# Fitting a helical minibinder to an Enterobacterales adhesin

This site on an adhesin from Enterobacterales poses a mixed chemical problem. A lysine-rich helix lies near a loop of nonpolar and aromatic residues, so a binder has to accommodate both positive charge and greasy surface.

Target sequence: MLAGIILPGKKVPNVSTGIISESVAFSTKQLDKKFKHAADFDVTTTRKNGDTIAEYQTAIKSHLDNKTTYEHGTYLLVPESKVFFNPQTNNVVVVDKSGNFVSGWKLDPQTKQYENFINNGTLR

Starting binder, a 64-residue minibinder: QQLSKKGYRRLAKRLKKILKRVLRRLYRREFGQEGVRPVDDAFEYFDNPENDDNLLELYRRFMQ

The two are predicted to dock like this:
């Protein structure tokens, strides 16, 4: 299966294994705090426990390693963060400058947030 | 600047409360009540003391 089209001016993350999710650190505390977004990544249970937290982490890793996911922009409220956007799902995953998972959710393409993010690389 | 670890954490907690309050007001003014949720979501990241350096940098950028 061929990789998707790489847009001009976009950077592909430089990782030694070629797997983006292996360069990202996940804390149980942060996954717990962000589990409210799990449905955006097809984790449809509302029950939060060790198993569903692990399922959520797996879903985030799948997003990061999806071939159509690419690095675009920065999350304004987390300085120097990186945003990994998937144009097929409209999901984003945010990673801080040290490689720690911050958050992820599905963007609404009918909002100014989406327009600003796509056009300017500023996620707010 | 040489703050103790506990002193640094107390500073970060104080600045977090101030900055969150300011940003909630600004986002509410610009985007209405729905604009407050993104600020609250972002500040859950700053509840973790490992992220205090990033919080202080955010404070510097917005409150300078």
């Amino acid at each position: 299966m061929l990789a998707g089209i790489i847009l001009p001016g976009k950077k592909v993350p430089n990782v030694s294994t070629g797997i983006i999710s292996e360069s990202v650190a996940f804390s149980t505390k942060q996954l717990d705090k962000k589990f409210k977004h799990a449905a955006d990544f097809d984790v449809t249970t509302t029950r939060k426990n060790g198993d569903t937290i692990a399922e959520y982490q797996t879903a985030i890793k799948s997003h990061l390693d999806n071939k159509t996911t690419y690095e675009h922009g920065t999350y304004l409220l987390v300085p120097e963060s990186k945003v990994f956007f998937n144009p097929q799902t409209n999901n984003v995953v945010v990673v801080d400058k040290s490689g720690n998972f911050v958050s992820g959710w599905k963007l609404d393409p009918q909002t100014k947030q989406y327009e600003n993010f796509i056009n300017n690389g500023t996620l707010r | 600047q040489q703050l103790s670890k506990k002193g640094y954490r107390r500073l970060a907690k104080r600045l977090k409360k101030i900055l969150k309050r300011v940003l909630r007001r600004l986002y509410r003014r610009e985007f209405g009540q729905e604009g407050v949720r993104p600020v609250d979501d972002a500040f859950e990241y700053f509840d973790n003391p490992e992220n205090d350096d990033n919080l202080l940098e955010l404070y510097r950028r917005f409150m300078q």

All structures and effects on binding described here come from computation, not experiment. Each round edits the parent, meaning the best binder so far.

## Round 1

Binder N54 in helix 3 only grazes target P79, D96 and K97, while binder L58 packs against target L77 and P79. Is N54R+L58F likely to wreck binding?

Yes, binding is predicted to worsen greatly. No reliable pose emerges, and the edits cannot be judged separately.

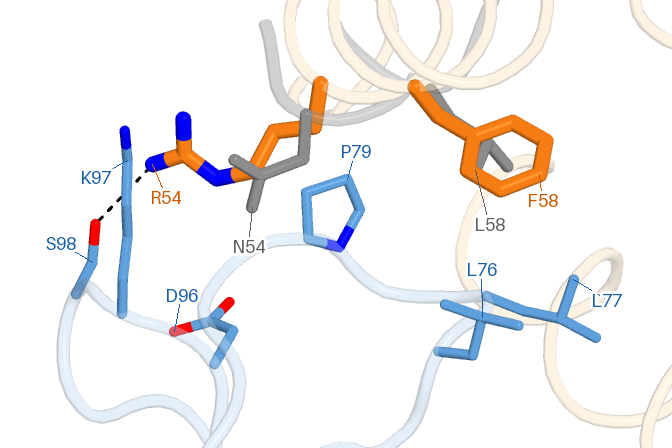
N54R+L58F near target L77, P79, D96 and K97, with old side chains gray, new ones orange and target residues blue. Throughout, dashed lines are the polar contacts of just the one model drawn; the text counts only contacts that most of the models share.

## Round 2

In helix 3, binder E57 rests on target P79, and binder F62 on target L76 and L77. Would E57K+F62A bind any differently from the parent?

Yes, far more weakly in the prediction, with no trustworthy placement. Reversing a charge or stripping a ring from the nonpolar loop could each contribute.

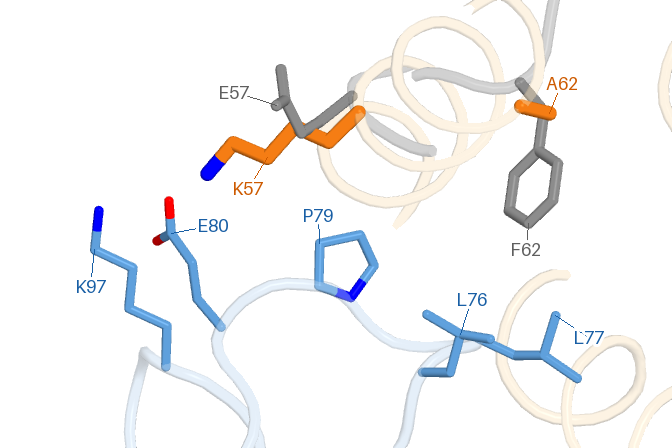
E57K+F62A beside target L76, L77, P79 and E80.

## Round 3

Binder F31 in helix 1 packs against target R124, and binder N54 makes little contact. Is F31W+N54G harmful or helpful to the complex?

Harmful, by prediction, and the pose is uncertain. Tryptophan may be too bulky, or glycine may loosen helix 3.

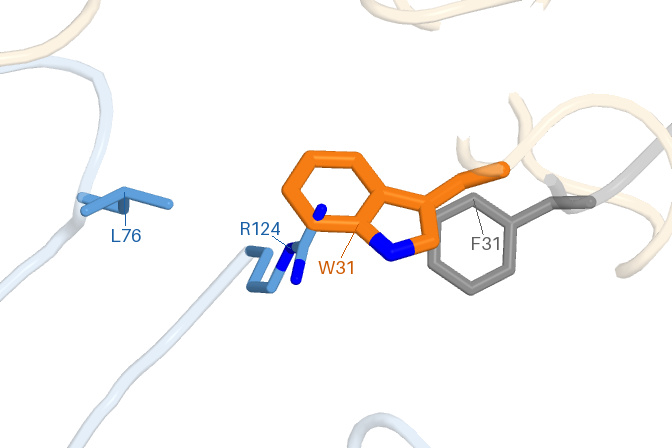
F31W laid onto the parent's pose, near target L76 and R124.

## Round 4

Binder F31 lies against target R124, while binder R61 in helix 3 packs on target P79 and pairs with target E80. Should F31L+R61Q raise fears for binding?

Yes, a large loss is expected, and no dependable complex forms in the model. Losing the ring against arginine, the salt bridge, or both might explain it.

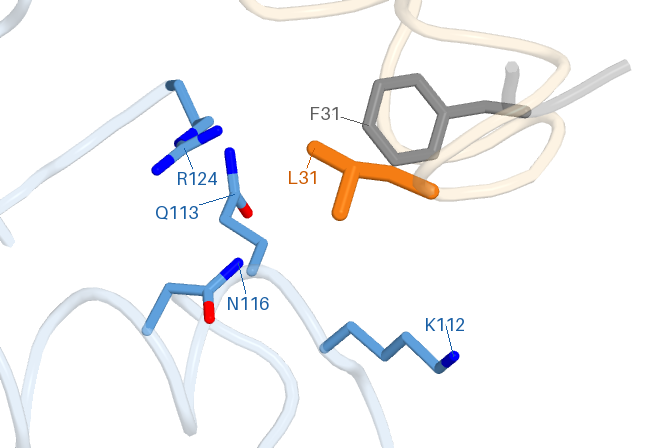
F31L near target K112, Q113 and R124.

## Round 5

In helix 2, binder D41 bonds to target K34 and K36, and binder Y45 packs against target V78, D96 and V102, hydrogen-bonding to D96. Binder R61 meets target P79 and E80. Would D41Q+Y45N+R61Y change binding?

Yes, predicted binding is much weaker, without a credible pose. Two charges and a well-packed ring go together, so no single edit can be blamed.

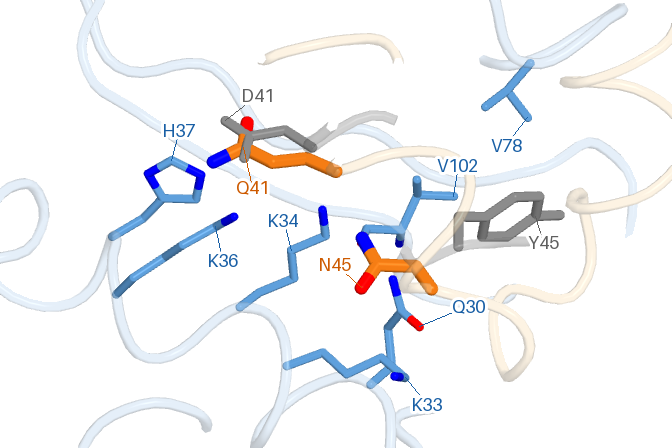
D41Q and Y45N laid onto the parent's pose, near target K34, K36, V78 and V102.

## Round 6

Binder E44 in helix 2 forms salt bridges with target K34 and K36. Does E44S harm or help?

It is predicted to do great harm, leaving the binder's position unresolved. Short, neutral serine presumably cannot replace a carboxylate that reaches the lysines.

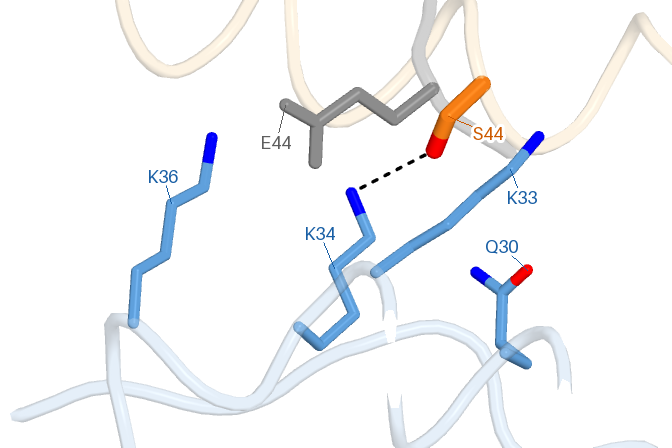
E44S beside target K33, K34 and K36.

## Round 7

Binder Y45 covers target V78 and V102 and hydrogen-bonds to target D96. Is Y45L a threat to binding?

Yes, modelled binding falls sharply, and no pose is convincing. Leucine keeps the greasiness, which suggests that the ring's shape, its hydroxyl or both matter.

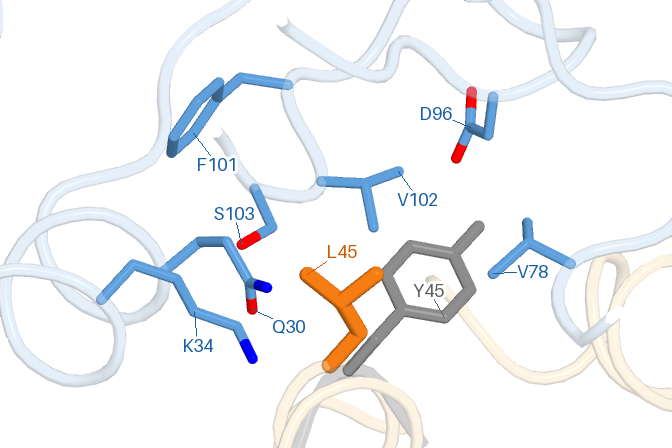
Y45L laid onto the parent's pose, near target V78, D96 and V102.

## Round 8

Binder D41 makes a backbone hydrogen bond with target K34 and a salt bridge with target K36. Would D41L bind differently from the parent?

Yes, far more weakly by computation, with no settled pose. Leucine is similar in shape but uncharged, so the lysines probably need an acidic partner here.

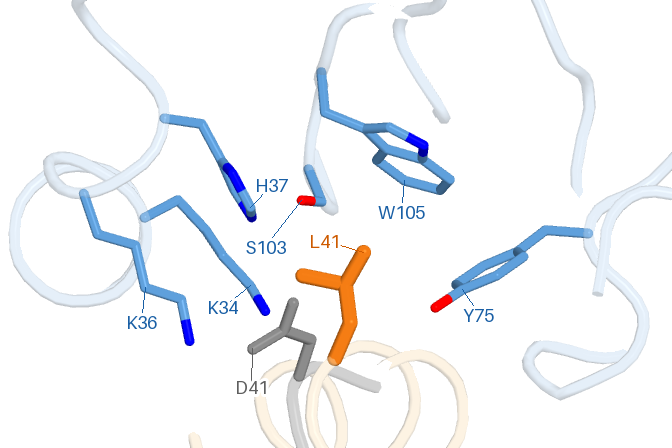
D41L laid onto the parent's pose, near target K34, K36 and H37.

## Round 9

Binder F46 in helix 2 brushes target L77 and V78, and binder N54 skirts target P79, D96 and K97. Is F46V+N54D harmful or helpful?

Very harmful, the prediction says, and the placement is unreliable. Such faint contacts do not explain the loss. The starting binder remains the parent.

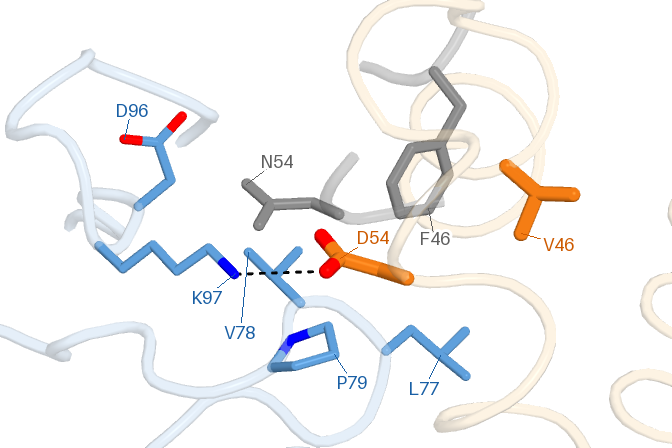
F46V+N54D near target L77, V78, P79, D96 and K97.

## Round 10

Binder F46 has only light contact with target L77 and V78, while binder L58 sits on target L77 and P79. Might F46Y+L58F damage binding?

No, it is predicted to enhance it, and both edits enter the parent. Binder Y46 hydrogen-bonds to the backbone of target L77, and binder F58 adds packing on target L76. Binder E44 also gains a backbone hydrogen bond with target K33. The new hydroxyl plausibly anchors the loop, though neither edit is isolated.

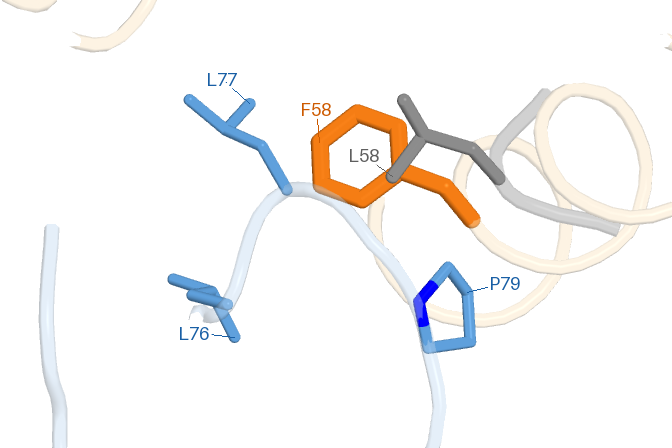
L58F against target L76, L77 and P79.

## Round 11

Binder R37 in helix 2 barely reaches target H37, while binder E44 engages target K33, K34 and K36. Would R37A+E44D alter binding?

Yes, it is expected to bind more weakly. Binder A37 packs on target W105. Binder D44 rests on target K33 and keeps the K34 salt bridge but loses K36. Elsewhere the binder gains contacts with target L76 and K112 and loses backbone hydrogen bonds to target Y75. Aspartate may be too short, although R37A could contribute.

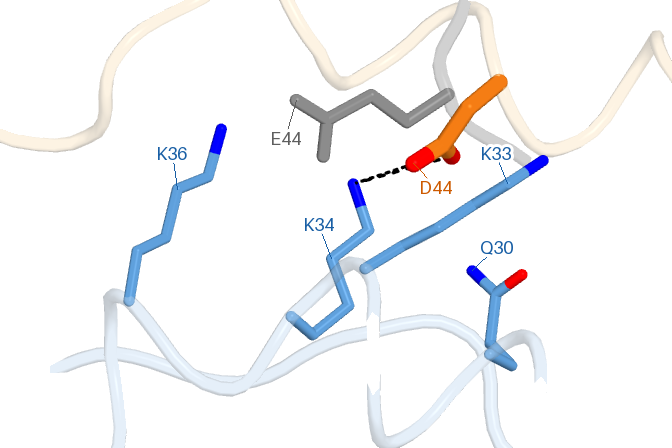
E44D beside target K33, K34 and K36.

## Round 12

In this parent, binder E44 makes a backbone hydrogen bond with target K33 and salt bridges with target K34 and K36. Is E44S helpful or harmful here?

Strongly harmful, as modelled. Binder S44 retains only a hydrogen bond to target K34. Together with rounds 6 and 11, this suggests a need for both charge and reach.

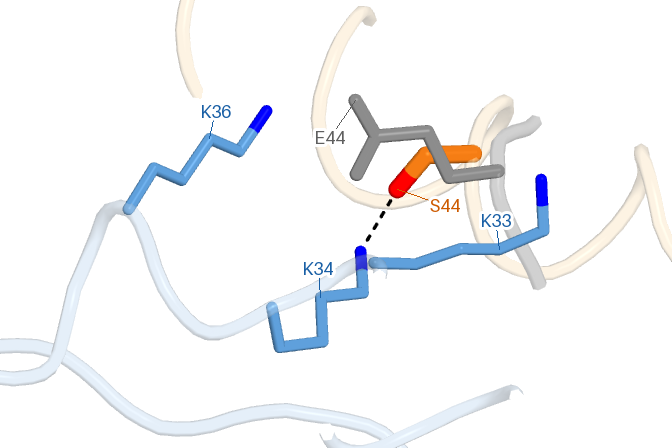
E44S near target K33, K34 and K36.

## Round 13

Binder R37 has only a glancing contact with target H37. Is R37N cause for worry?

Yes, predicted binding drops steeply, and the pose becomes doubtful. The interface contacts do not account for this.

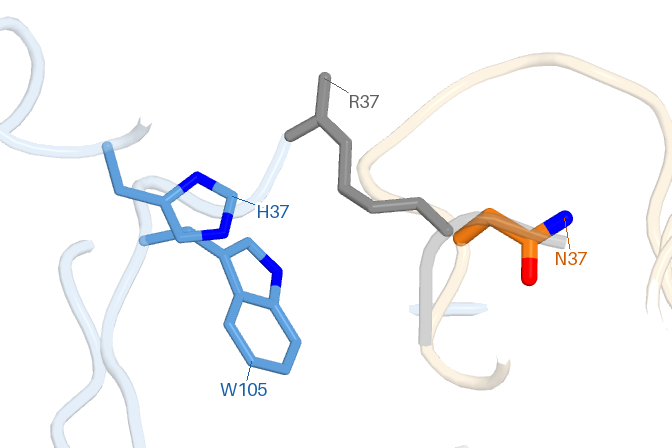
R37N near target H37 and W105.

## Round 14

Binder P38 in helix 2 makes a backbone hydrogen bond with target Y75 and packs on target R124. Binder N48, in a loop, grazes target K33, and binder E57 rests on target P79. Would P38I+N48D+E57L bind differently from the parent?

Yes, more strongly by prediction, and all three edits carry forward. Binder I38 and D48 make only faint contacts, the latter with target K29, while binder L57 packs on target P79. Binder L23 gains target L77, but hydrogen bonds to target Y75 and S103 disappear, as does binder F58's packing on target L76. Leucine may suit the proline ring better, and aspartate the nearby positive charge, but credit cannot be divided.

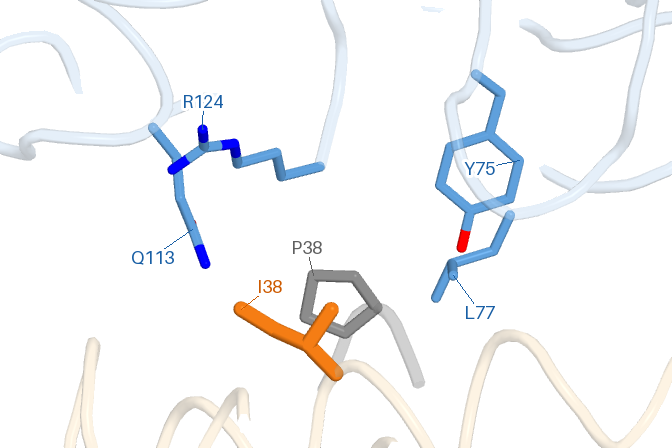
P38I near target Y75, L77, Q113 and R124.

## Round 15

Binder F58 now packs against target L77 and P79. Is F58L harmful or helpful?

Helpful, according to the model, and it joins the parent. Binder L58 keeps the same partners, while binder F62 gains target L76 and binder L23 loses target L77. The smaller side chain may let helix 3 settle better. This hints that F46Y drove round 10's gain, though the background has since changed.

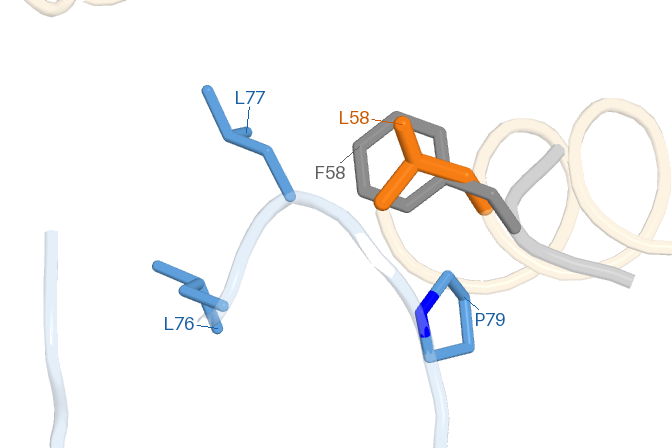
F58L against target L76, L77 and P79.

## Round 16

Binder F31 packs on target K112 and R124, binder I38 lightly touches the surface around target Y75, and binder R61 hydrogen-bonds to the backbone of target L76. Could F31Y+I38P+R61Q spoil binding?

Yes, a large decline is predicted. Binder Q61 keeps the hydrogen bond and binder P38 remains peripheral. Binder Y31 loses target K112, however, and binder E30 loses its salt bridge with target R124. A disturbed helix 1 contact is a possible cause, but no edit is isolated.

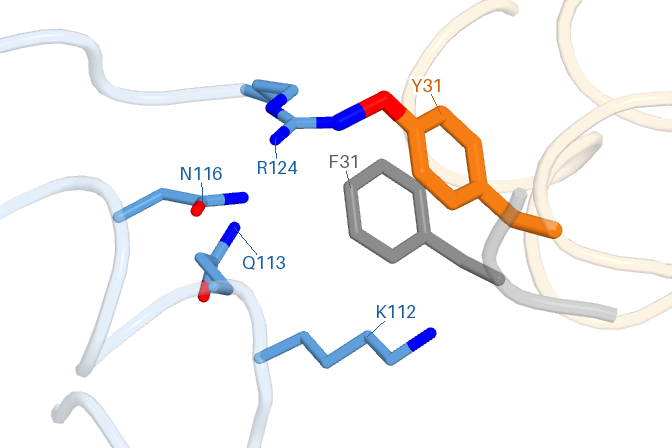
F31Y near target K112, Q113 and R124.

## Round 17

Binder D41 bonds to target K34, K36 and H37, binder L57 packs on target P79, and binder F62 on target L76. Would D41H+L57F+F62W change binding?

Yes, computed binding is far weaker, with no believable pose. Losing the acid fits round 8, though the larger rings may also crowd the loop.

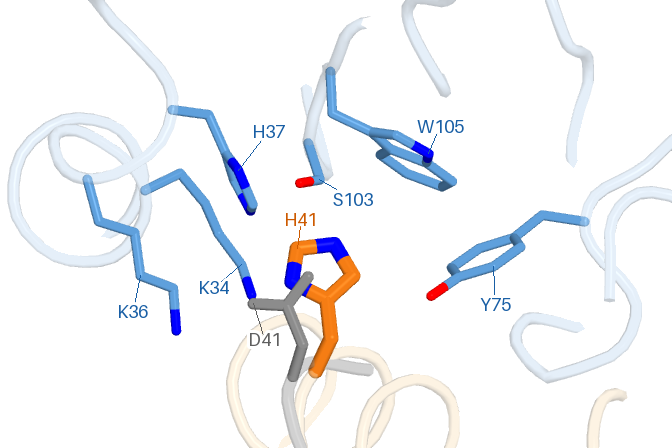
D41H laid onto the parent's pose, near target K34, K36 and H37.

## What this target wants

The best design comes from round 15 and differs from the start by P38I+F46Y+N48D+E57L. It is predicted to bind far better, with a confidently modelled interface.

Final binder: QQLSKKGYRRLAKRLKKILKRVLRRLYRREFGQEGVRIVDDAFEYYDDPENDDNLLLLYRRFMQ

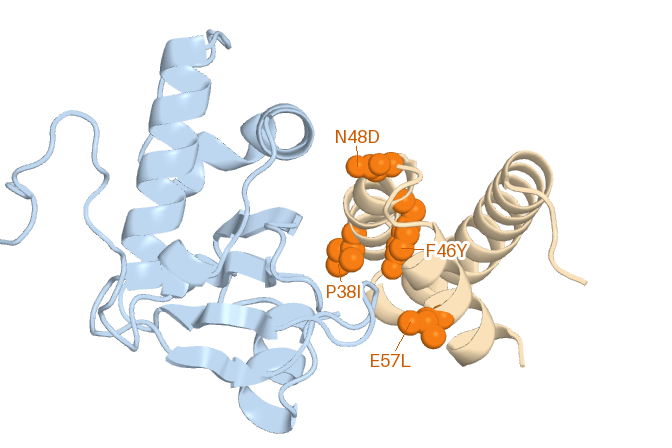
The whole final complex, with the target pale blue, the binder pale orange and side chains that differ from the start as orange spheres.

The predictions favor acids on helix 2 facing the target's lysines: aspartate at binder position 41 for K34, K36 and H37, and the longer glutamate at 44 for K33, K34 and K36. They also favor tyrosine at 45, against target V78, D96 and V102, and probably at 46, bonding to the backbone of target L77.

Along the target's L76 to P79 loop, the favored binder offers nonpolar A42, L57, L58 and F62, with R61 bonding to the backbone. Binder Y27, E30 and F31 gather around target R124. Apart from position 58, these residues are never tested singly.

The predictions argue against removing the charge at binder 41 or 44, replacing Y45 with leucine, or putting phenylalanine at 58 in the final background. They also warn against treating a faint contact as free to change, as R37N shows.